# Nanobody mutations against the RimM PRC barrel domain

The target was the PRC barrel domain of ribosome maturation factor RimM from *Clostridium botulinum*.

Target sequence: EADTHYVVDLVGCMVYDSDNVELGKIFDVISTPSNDVYWIKEPKQLLIPVLKDIVLDINIDNKKIVIKPVRQW

Starting nanobody, numbered sequentially along the chain: QVQLVESGGGLVQAGGSLRLSCAASGRTDGIYAIGWFRQAPGKERESVAAILIKPDSTHYADSVKGRFTISRDNSKNTVYLQMNSLKPEDTAVYYCAAGDFRYIDYEDSYDYWGQGTQVTVSS

Predicted complex (target, then binder):
């Protein structure tokens, strides 16, 4: 399935905010009725809603995701 | 709108146990985390424990690991905090909080708060 394929590609990507602060690797992707949620488990648990104004860039080839700083959500 | 009601607080001797309950009502379809916070007199409010609704994961402050257990009722919108081996330093007002995203141990991540329940641990 397309969603299962994307989860495999996303798990392990490192997440940074747009200020270059490293937040942790995606441990799993949670499906909800409204949107997917990226779950970072280490070093600090963070739930990132997959919304266009929060998830700014996804680069699967480089294993890098950029998000809006949490304080700005 | 979500309403949270804490119960189960009281006076207990050191070494004793209490079980706090947090009952959620209203529109809970946007709640992904429920946490317990506490505030002792003259101190800042601090995270104690939190549980994600899905994927059913827990977090504990270092000061309570091994002594406190957060859990949730499968059939209800109720979260529990089992507090064992209580110490005088656990004395505080305990608050239940609910939120949808962000860091599960930051109070800024929680949009809905209960009124608090007093826990007093005597030596």
């Amino acid at each position: 399935e397309a969603d299962t394929h994307y989860v495999v590609d996303l798990v392990g990507c490192m997440v940074y905010d747009s200020d270059n602060v490293e937040l942790g690797k995606i441990f799993d992707v949670i499906s909800t009725p409204s949107n997917d949620v990226y779950w970072i488990k280490e070093p600090k648990q963070l739930l990132i809603p997959v919304l266009k104004d929060i998830v700014l860039d996804i680069n699967i080839d480089n294993k890098k995701i950029v998000i809006k700083p949490v304080r700005q959500w | 709108q979500v309403q949270l009601v804490e119960s189960g607080g009281g006076l207990v001797q050191a070494g004793g146990s209490l079980r706090l309950s947090c009952a959620a009502s209203g529109r809970t379809d946007g709640i992904y985390a429920i946490g317990w916070f506490r505030q002792a007199p003259g101190k800042e409010r601090e995270s104690v424990a939190a549980i994600l609704i899905k994927p059913d994961s827990t977090h504990y402050a270092d000061s309570v690991k091994g002594r406190f257990t957060i859990s949730r009722d499968n059939s209800k919108n109720t979260v529990y905090l089992q507090m064992n081996s209580l110490k005088p330093e656990d004395t505080a007002v305990y608050y239940c909080a609910a939120g949808d995203f962000r860091y599960i141990d930051y109070e800024d991540s929680y949009d809905y708060w209960g009124q608090g329940t007093q826990v007093t641990v005597s030596s």

All structures and outcomes here were computed, and none was confirmed by experiment.

## Trial 1: Phe101→Gly

The predicted affinity of the Phe101→Gly variant came out behind that of the running best, the starting nanobody. The mutation stripped an aromatic side chain from CDR3, but neither design could be placed reliably on the target, so no contact explained the drop.

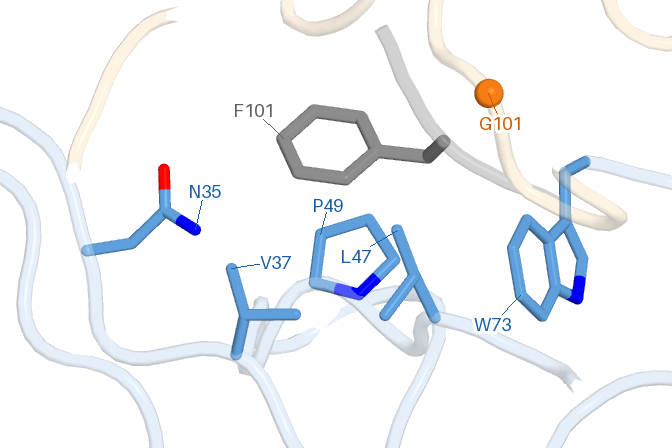
Phe101→Gly near target Asn35, Val37, Pro49 and Trp73, with the old side chain gray, the new one orange and target residues blue. Throughout, dashed lines are the polar contacts of just the one model drawn; the text goes by what most predictions agree on, which may be fewer bonds.

## Trial 2: Pro55→Phe + Tyr103→Asp

Pro55→Phe + Tyr103→Asp had lower predicted affinity than the running best. CDR2 gained a ring while CDR3 exchanged one for a negative charge. The binding mode remained uncertain, and the two effects could not be separated.

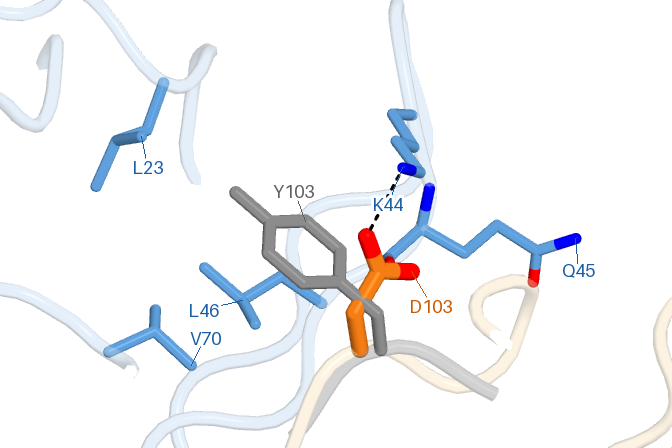
Tyr103→Asp near target Lys44, Leu46 and Val70.

## Trial 3: Arg102→Gly

For predicted binding, Arg102→Gly was strongly beneficial, and it became the running best. A well-defined complex emerged, with the backbone of this CDR3 glycine hydrogen-bonded to the backbone of target Leu47. Removing the long side chain probably let the loop come close enough to pair with the target's strand.

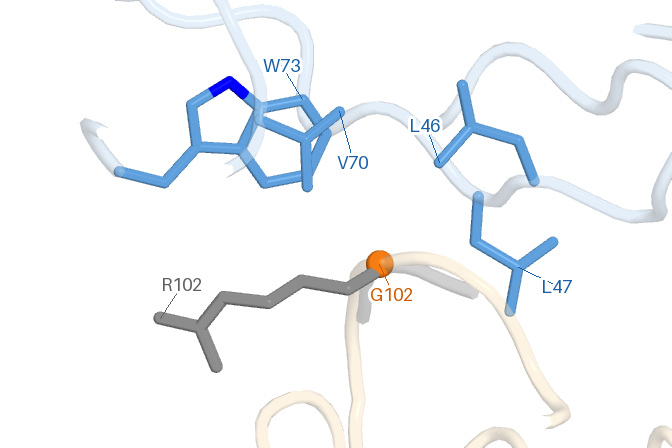
Arg102→Gly beside target Leu46, Leu47, Val70 and Trp73.

## Trial 4: Ser57→Met

Set against the running best, Ser57→Met fell behind in modelled affinity. Both side chains rested against target Trp39, but neighbouring Thr58 in CDR2 lost its backbone hydrogen bond to target Gln45. The longer methionine may have nudged the loop out of position.

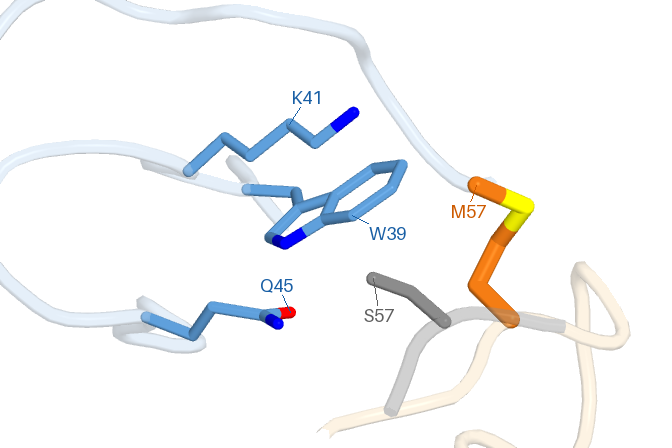
Ser57→Met near target Trp39, Lys41 and Gln45.

## Trial 5: Leu52→Arg

Leu52→Arg gave much lower predicted affinity than the running best. In CDR2, leucine had touched target Trp39 and Leu47, whereas arginine kept only Leu47. Binder Pro55 picked up Leu47, and binder Tyr32 left target Thr32. A charge was probably costly on this hydrophobic patch.

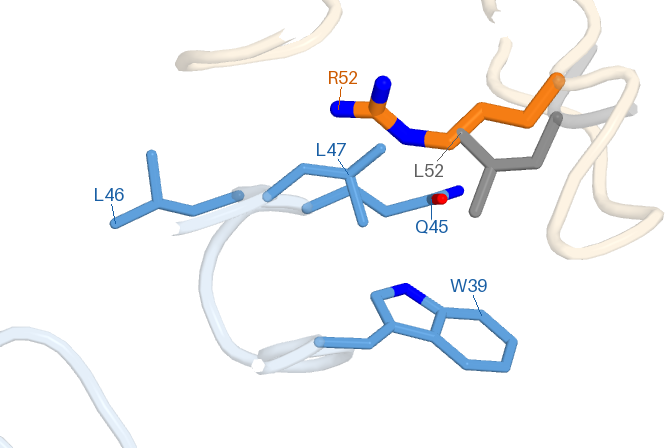
Leu52→Arg beside target Trp39 and Leu47.

## Trial 6: Tyr103→Pro + Tyr106→Phe

Together, Tyr103→Pro + Tyr106→Phe were detrimental to predicted binding. Tyr103 had lain against target Lys44, Leu46 and Val70, and proline no longer reached Lys44. Phe106 also let go of that lysine, and binder Phe101 lost target Trp73. CDR3 seemed to have loosened, though this trial could not assign the blame.

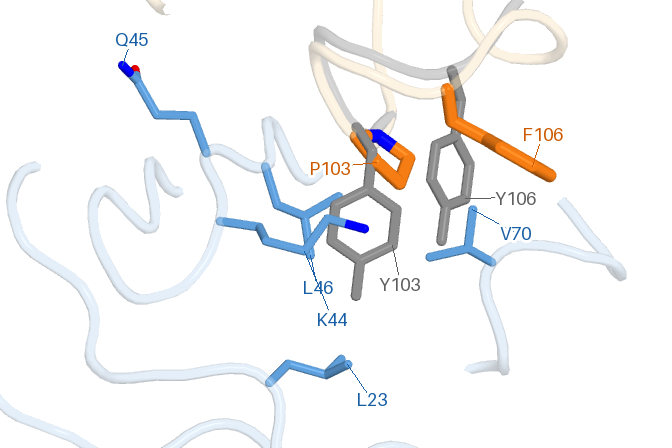
Tyr103→Pro + Tyr106→Phe near target Lys44, Leu46 and Val70.

## Trial 7: Phe101→Tyr

The predicted affinity of Phe101→Tyr came out ahead, making it the running best. The ring kept its contacts with target Val37, Pro49 and Trp73 and gained a hydrogen bond to target Asn35. The added hydroxyl presumably satisfied a polar partner at the rim of an otherwise greasy site.

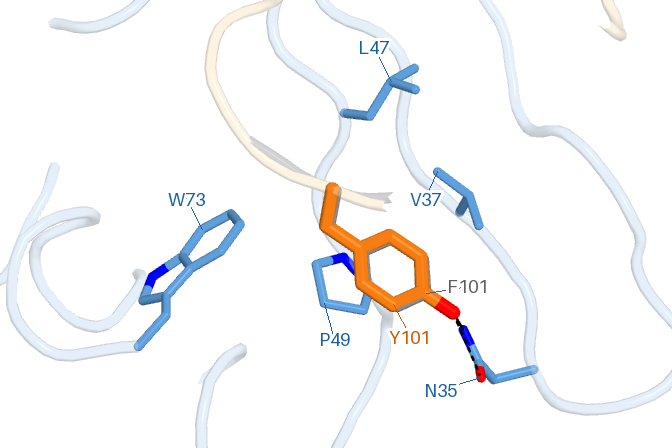
Phe101→Tyr among target Asn35, Val37, Pro49 and Trp73.

## Trial 8: Ile104→Pro

Ile104→Pro was similar to the running best in computed affinity and was not kept. Proline, which has no amide hydrogen, still touched target Gln45 but lost isoleucine's backbone hydrogen bond to it. Binder Leu52 also slipped off target Trp39. The contacts did not reveal why these losses cost so little.

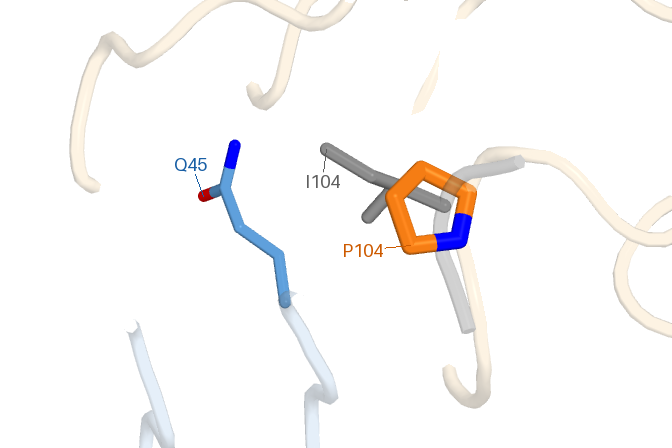
Ile104→Pro beside target Gln45.

## Trial 9: Tyr103→Glu

As far as predicted binding went, Tyr103→Glu was detrimental. Glutamate retained target Val70 but gave up Lys44 and Leu46, forming no salt bridge with the lysine. Binder Lys54 gained a hydrogen bond to the backbone of target Ser31, and binder Tyr106 met target Arg71, but these did not compensate. A carboxylate was probably a poor cover for this largely nonpolar surface.

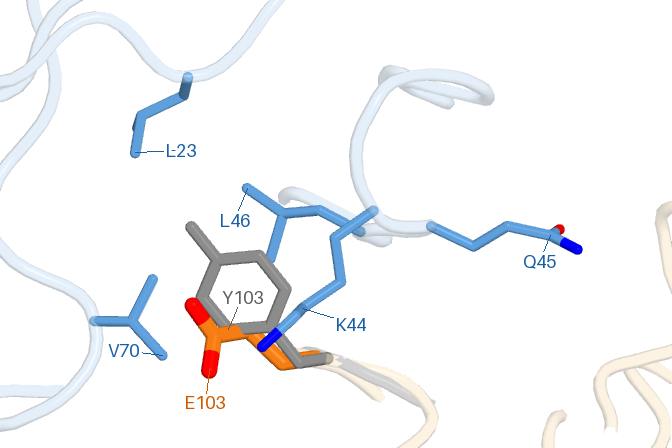
Tyr103→Glu near target Lys44, Leu46 and Val70.

## Trial 10: Tyr106→Phe

Alone, Tyr106→Phe came out about even in predicted affinity, and the running best stayed. Without the hydroxyl, the ring lost target Lys44 and found no consistent partner. That contact therefore looked dispensable, which pointed to Tyr103→Pro as the likelier culprit in trial 6.

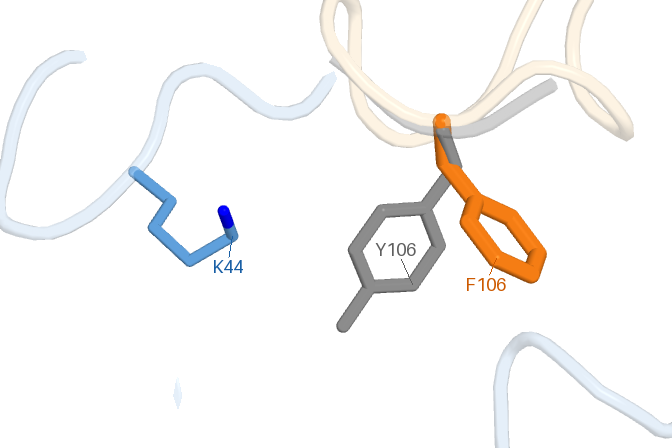
Tyr106→Phe beside target Lys44.

## Trial 11: Tyr103→Ser

Tyr103→Ser had far lower predicted affinity than the running best. Serine only grazed target Lys44, Gln45, Leu46 and Val70. Binder Asp105 came against Lys44, binder Tyr106 reached Val70, and binder Lys54 bonded to the target's Ser31 backbone. These adjustments apparently could not replace the broad face of the ring.

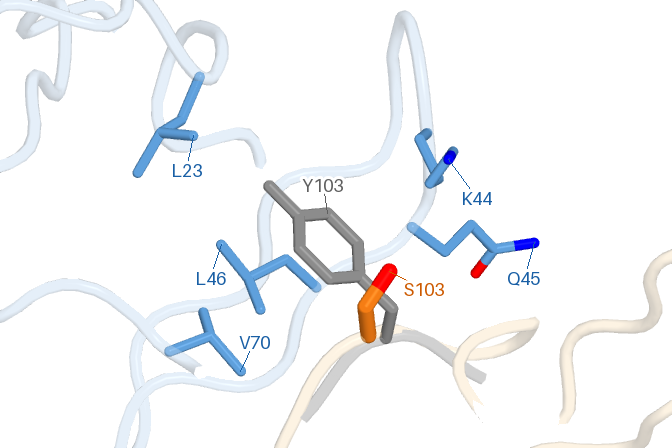
Tyr103→Ser near target Lys44, Gln45, Leu46 and Val70.

## Trial 12: Leu52→Tyr + Tyr101→Ser

In the prediction, Leu52→Tyr + Tyr101→Ser was roughly neutral for binding, and it was not carried forward. Tyr52 kept target Trp39 and Leu47, added Gln45 and Leu46, and hydrogen-bonded to the backbone from Gln45 to Leu47. Ser101 held target Pro49 but lost Asn35, Val37 and Trp73. Binder Lys54 again bonded to the target's Ser31 backbone. A gain at 52 may have offset a loss at 101, but neither mutation was tested alone.

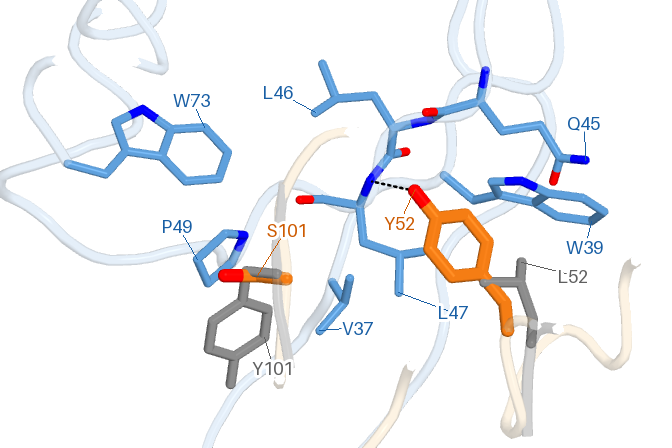
Leu52→Tyr + Tyr101→Ser near target Val37, Trp39, Leu47, Pro49 and Trp73.

## Trial 13: Ser57→Gln + Gly102→Asn

The modelled affinity of Ser57→Gln + Gly102→Asn fell far behind the running best. Ser57 had touched target Trp39 and by now hydrogen-bonded to Gln45, while Gly102 had paired with target Leu47. With both enlarged, no dependable binding mode remained. Crowding was plausible at either position.

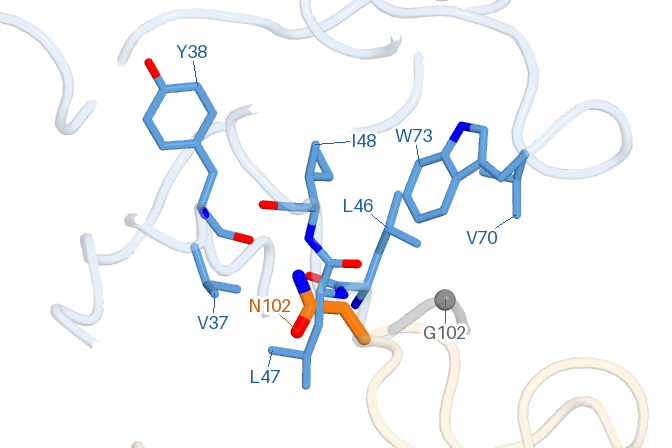
Gly102→Asn near target Leu46, Leu47 and Trp73, with the variant laid onto the earlier design's pose.

## Trial 14: Tyr32→Asn + Pro55→Val

Tyr32→Asn + Pro55→Val showed higher predicted affinity, and the pair became the running best. In CDR1, tyrosine had leaned on target Thr32, whereas asparagine only brushed Thr32, Val37 and Leu47. Val55 kept proline's contacts with target Ile30 and Trp39, and binder Lys54 now lay against Thr32. A smaller residue 32 or a less constrained CDR2 might have helped the loops settle, but neither mutation could be credited individually.

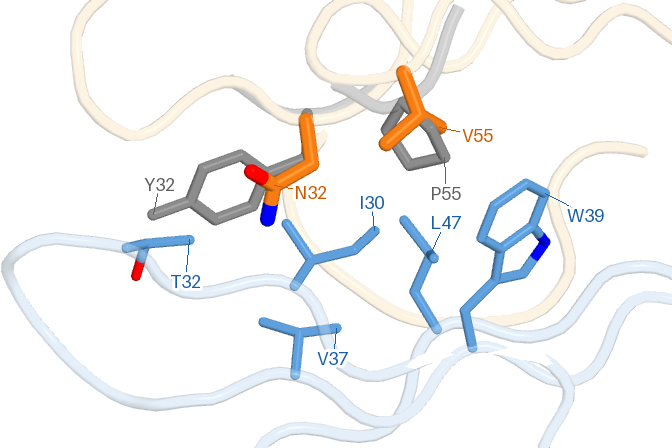
Tyr32→Asn + Pro55→Val near target Ile30, Thr32 and Trp39.

## Trial 15: Gly102→Asn + Tyr103→Phe

Gly102→Asn + Tyr103→Phe was strongly detrimental to predicted binding. Asn102 preserved the backbone bond to target Leu47, and Phe103 still covered target Lys44, Leu46 and Val70, so the contacts did not explain the loss. The poor showing of the other designs with a side chain at 102 cast suspicion on asparagine, although the missing hydroxyl at 103 could also have mattered.

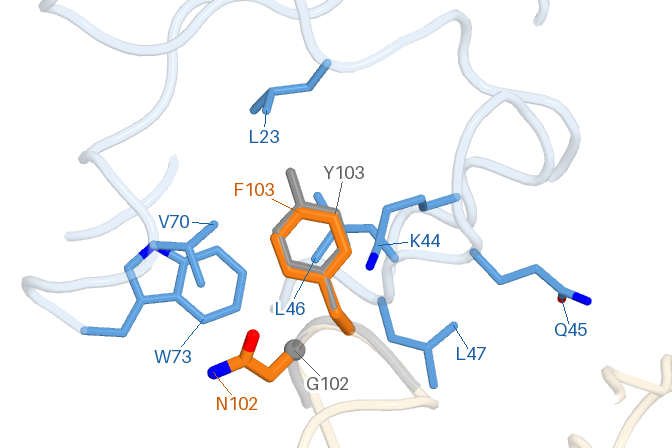
Gly102→Asn + Tyr103→Phe near target Lys44, Leu46, Leu47 and Val70.

## Trial 16: Leu52→Val

Leu52→Val came out about level with the running best in predicted affinity and was not adopted. Valine kept target Leu47 but fell short of Trp39, while binder Ile104 gained Leu47. Since arginine had also lost Trp39, its penalty more likely arose from its charge or length than from that missing contact.

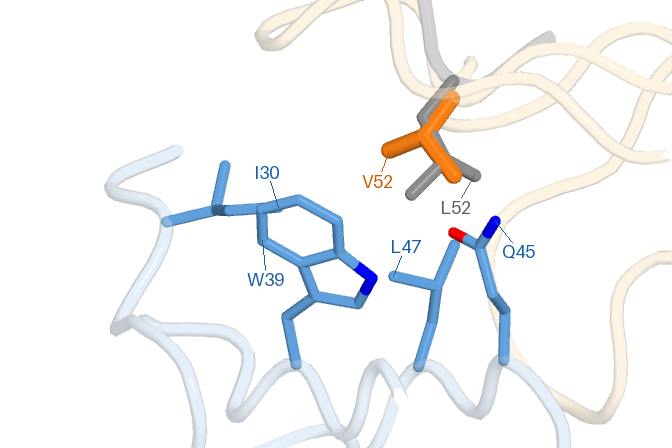
Leu52→Val beside target Trp39 and Leu47.

## Trial 17: Leu52→Tyr + Tyr103→Asn

Leu52→Tyr + Tyr103→Asn had much lower predicted affinity than the running best. The original residues had covered target Trp39 and Leu47, and Lys44, Leu46 and Val70, respectively, but the variant could not be positioned with any certainty. Tyr52 had been accommodated in trial 12, so losing the ring at 103 seemed the likelier cause.

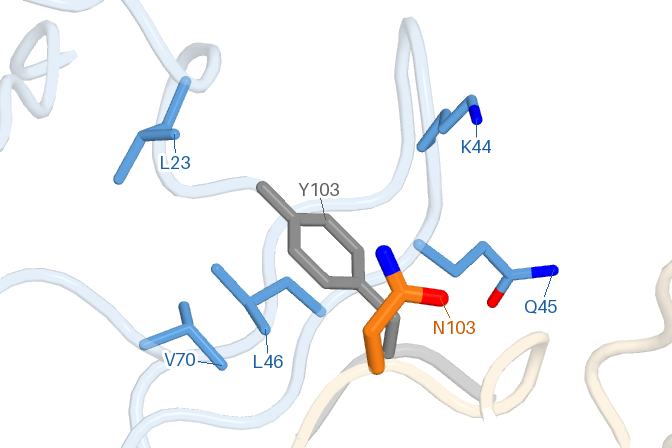
Tyr103→Asn near target Lys44, Leu46 and Val70.

## The best design

The overall best came from trial 14 and carried Tyr32→Asn + Pro55→Val + Phe101→Tyr + Arg102→Gly. Its predicted binding was far better than that of the start, and its modelled interface was well defined.

Final sequence: QVQLVESGGGLVQAGGSLRLSCAASGRTDGINAIGWFRQAPGKERESVAAILIKVDSTHYADSVKGRFTISRDNSKNTVYLQMNSLKPEDTAVYYCAAGDYGYIDYEDSYDYWGQGTQVTVSS

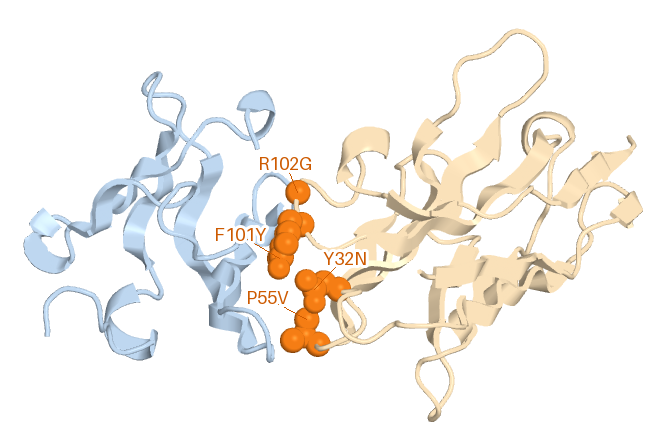
The final complex, with the target pale blue, the binder pale orange and side chains that differ from the start as orange spheres.

## What this target wants from a binder

The predictions favored a CDR3 lying along the target's Gln45–Leu47 strand, held by backbone hydrogen bonds from Gly102 and Ile104, although the latter proved expendable. Glycine at 102 brought the decisive gain, and tyrosines suited both flanking positions. Tyr101 covered target Val37, Pro49 and Trp73 while bonding to Asn35, and Tyr103 spanned target Lys44, Leu46 and Val70. Binder Asp105 formed a salt bridge with Lys44, an interaction no trial tested directly, while the contact from Tyr106 mattered little.

In CDR2, the predictions favored an uncharged residue at 52 over target Leu47, with leucine and valine about equal. Val55, introduced together with Asn32, sat against target Ile30 and Trp39, and binder Lys54 lay against Ile30 and Thr32. A small serine suited 57, where it and binder Thr58 hydrogen-bonded to target Gln45.

The predictions argued against arginine at 52, longer side chains at 57, anything larger than glycine at 102, and small or acidic replacements for Tyr103.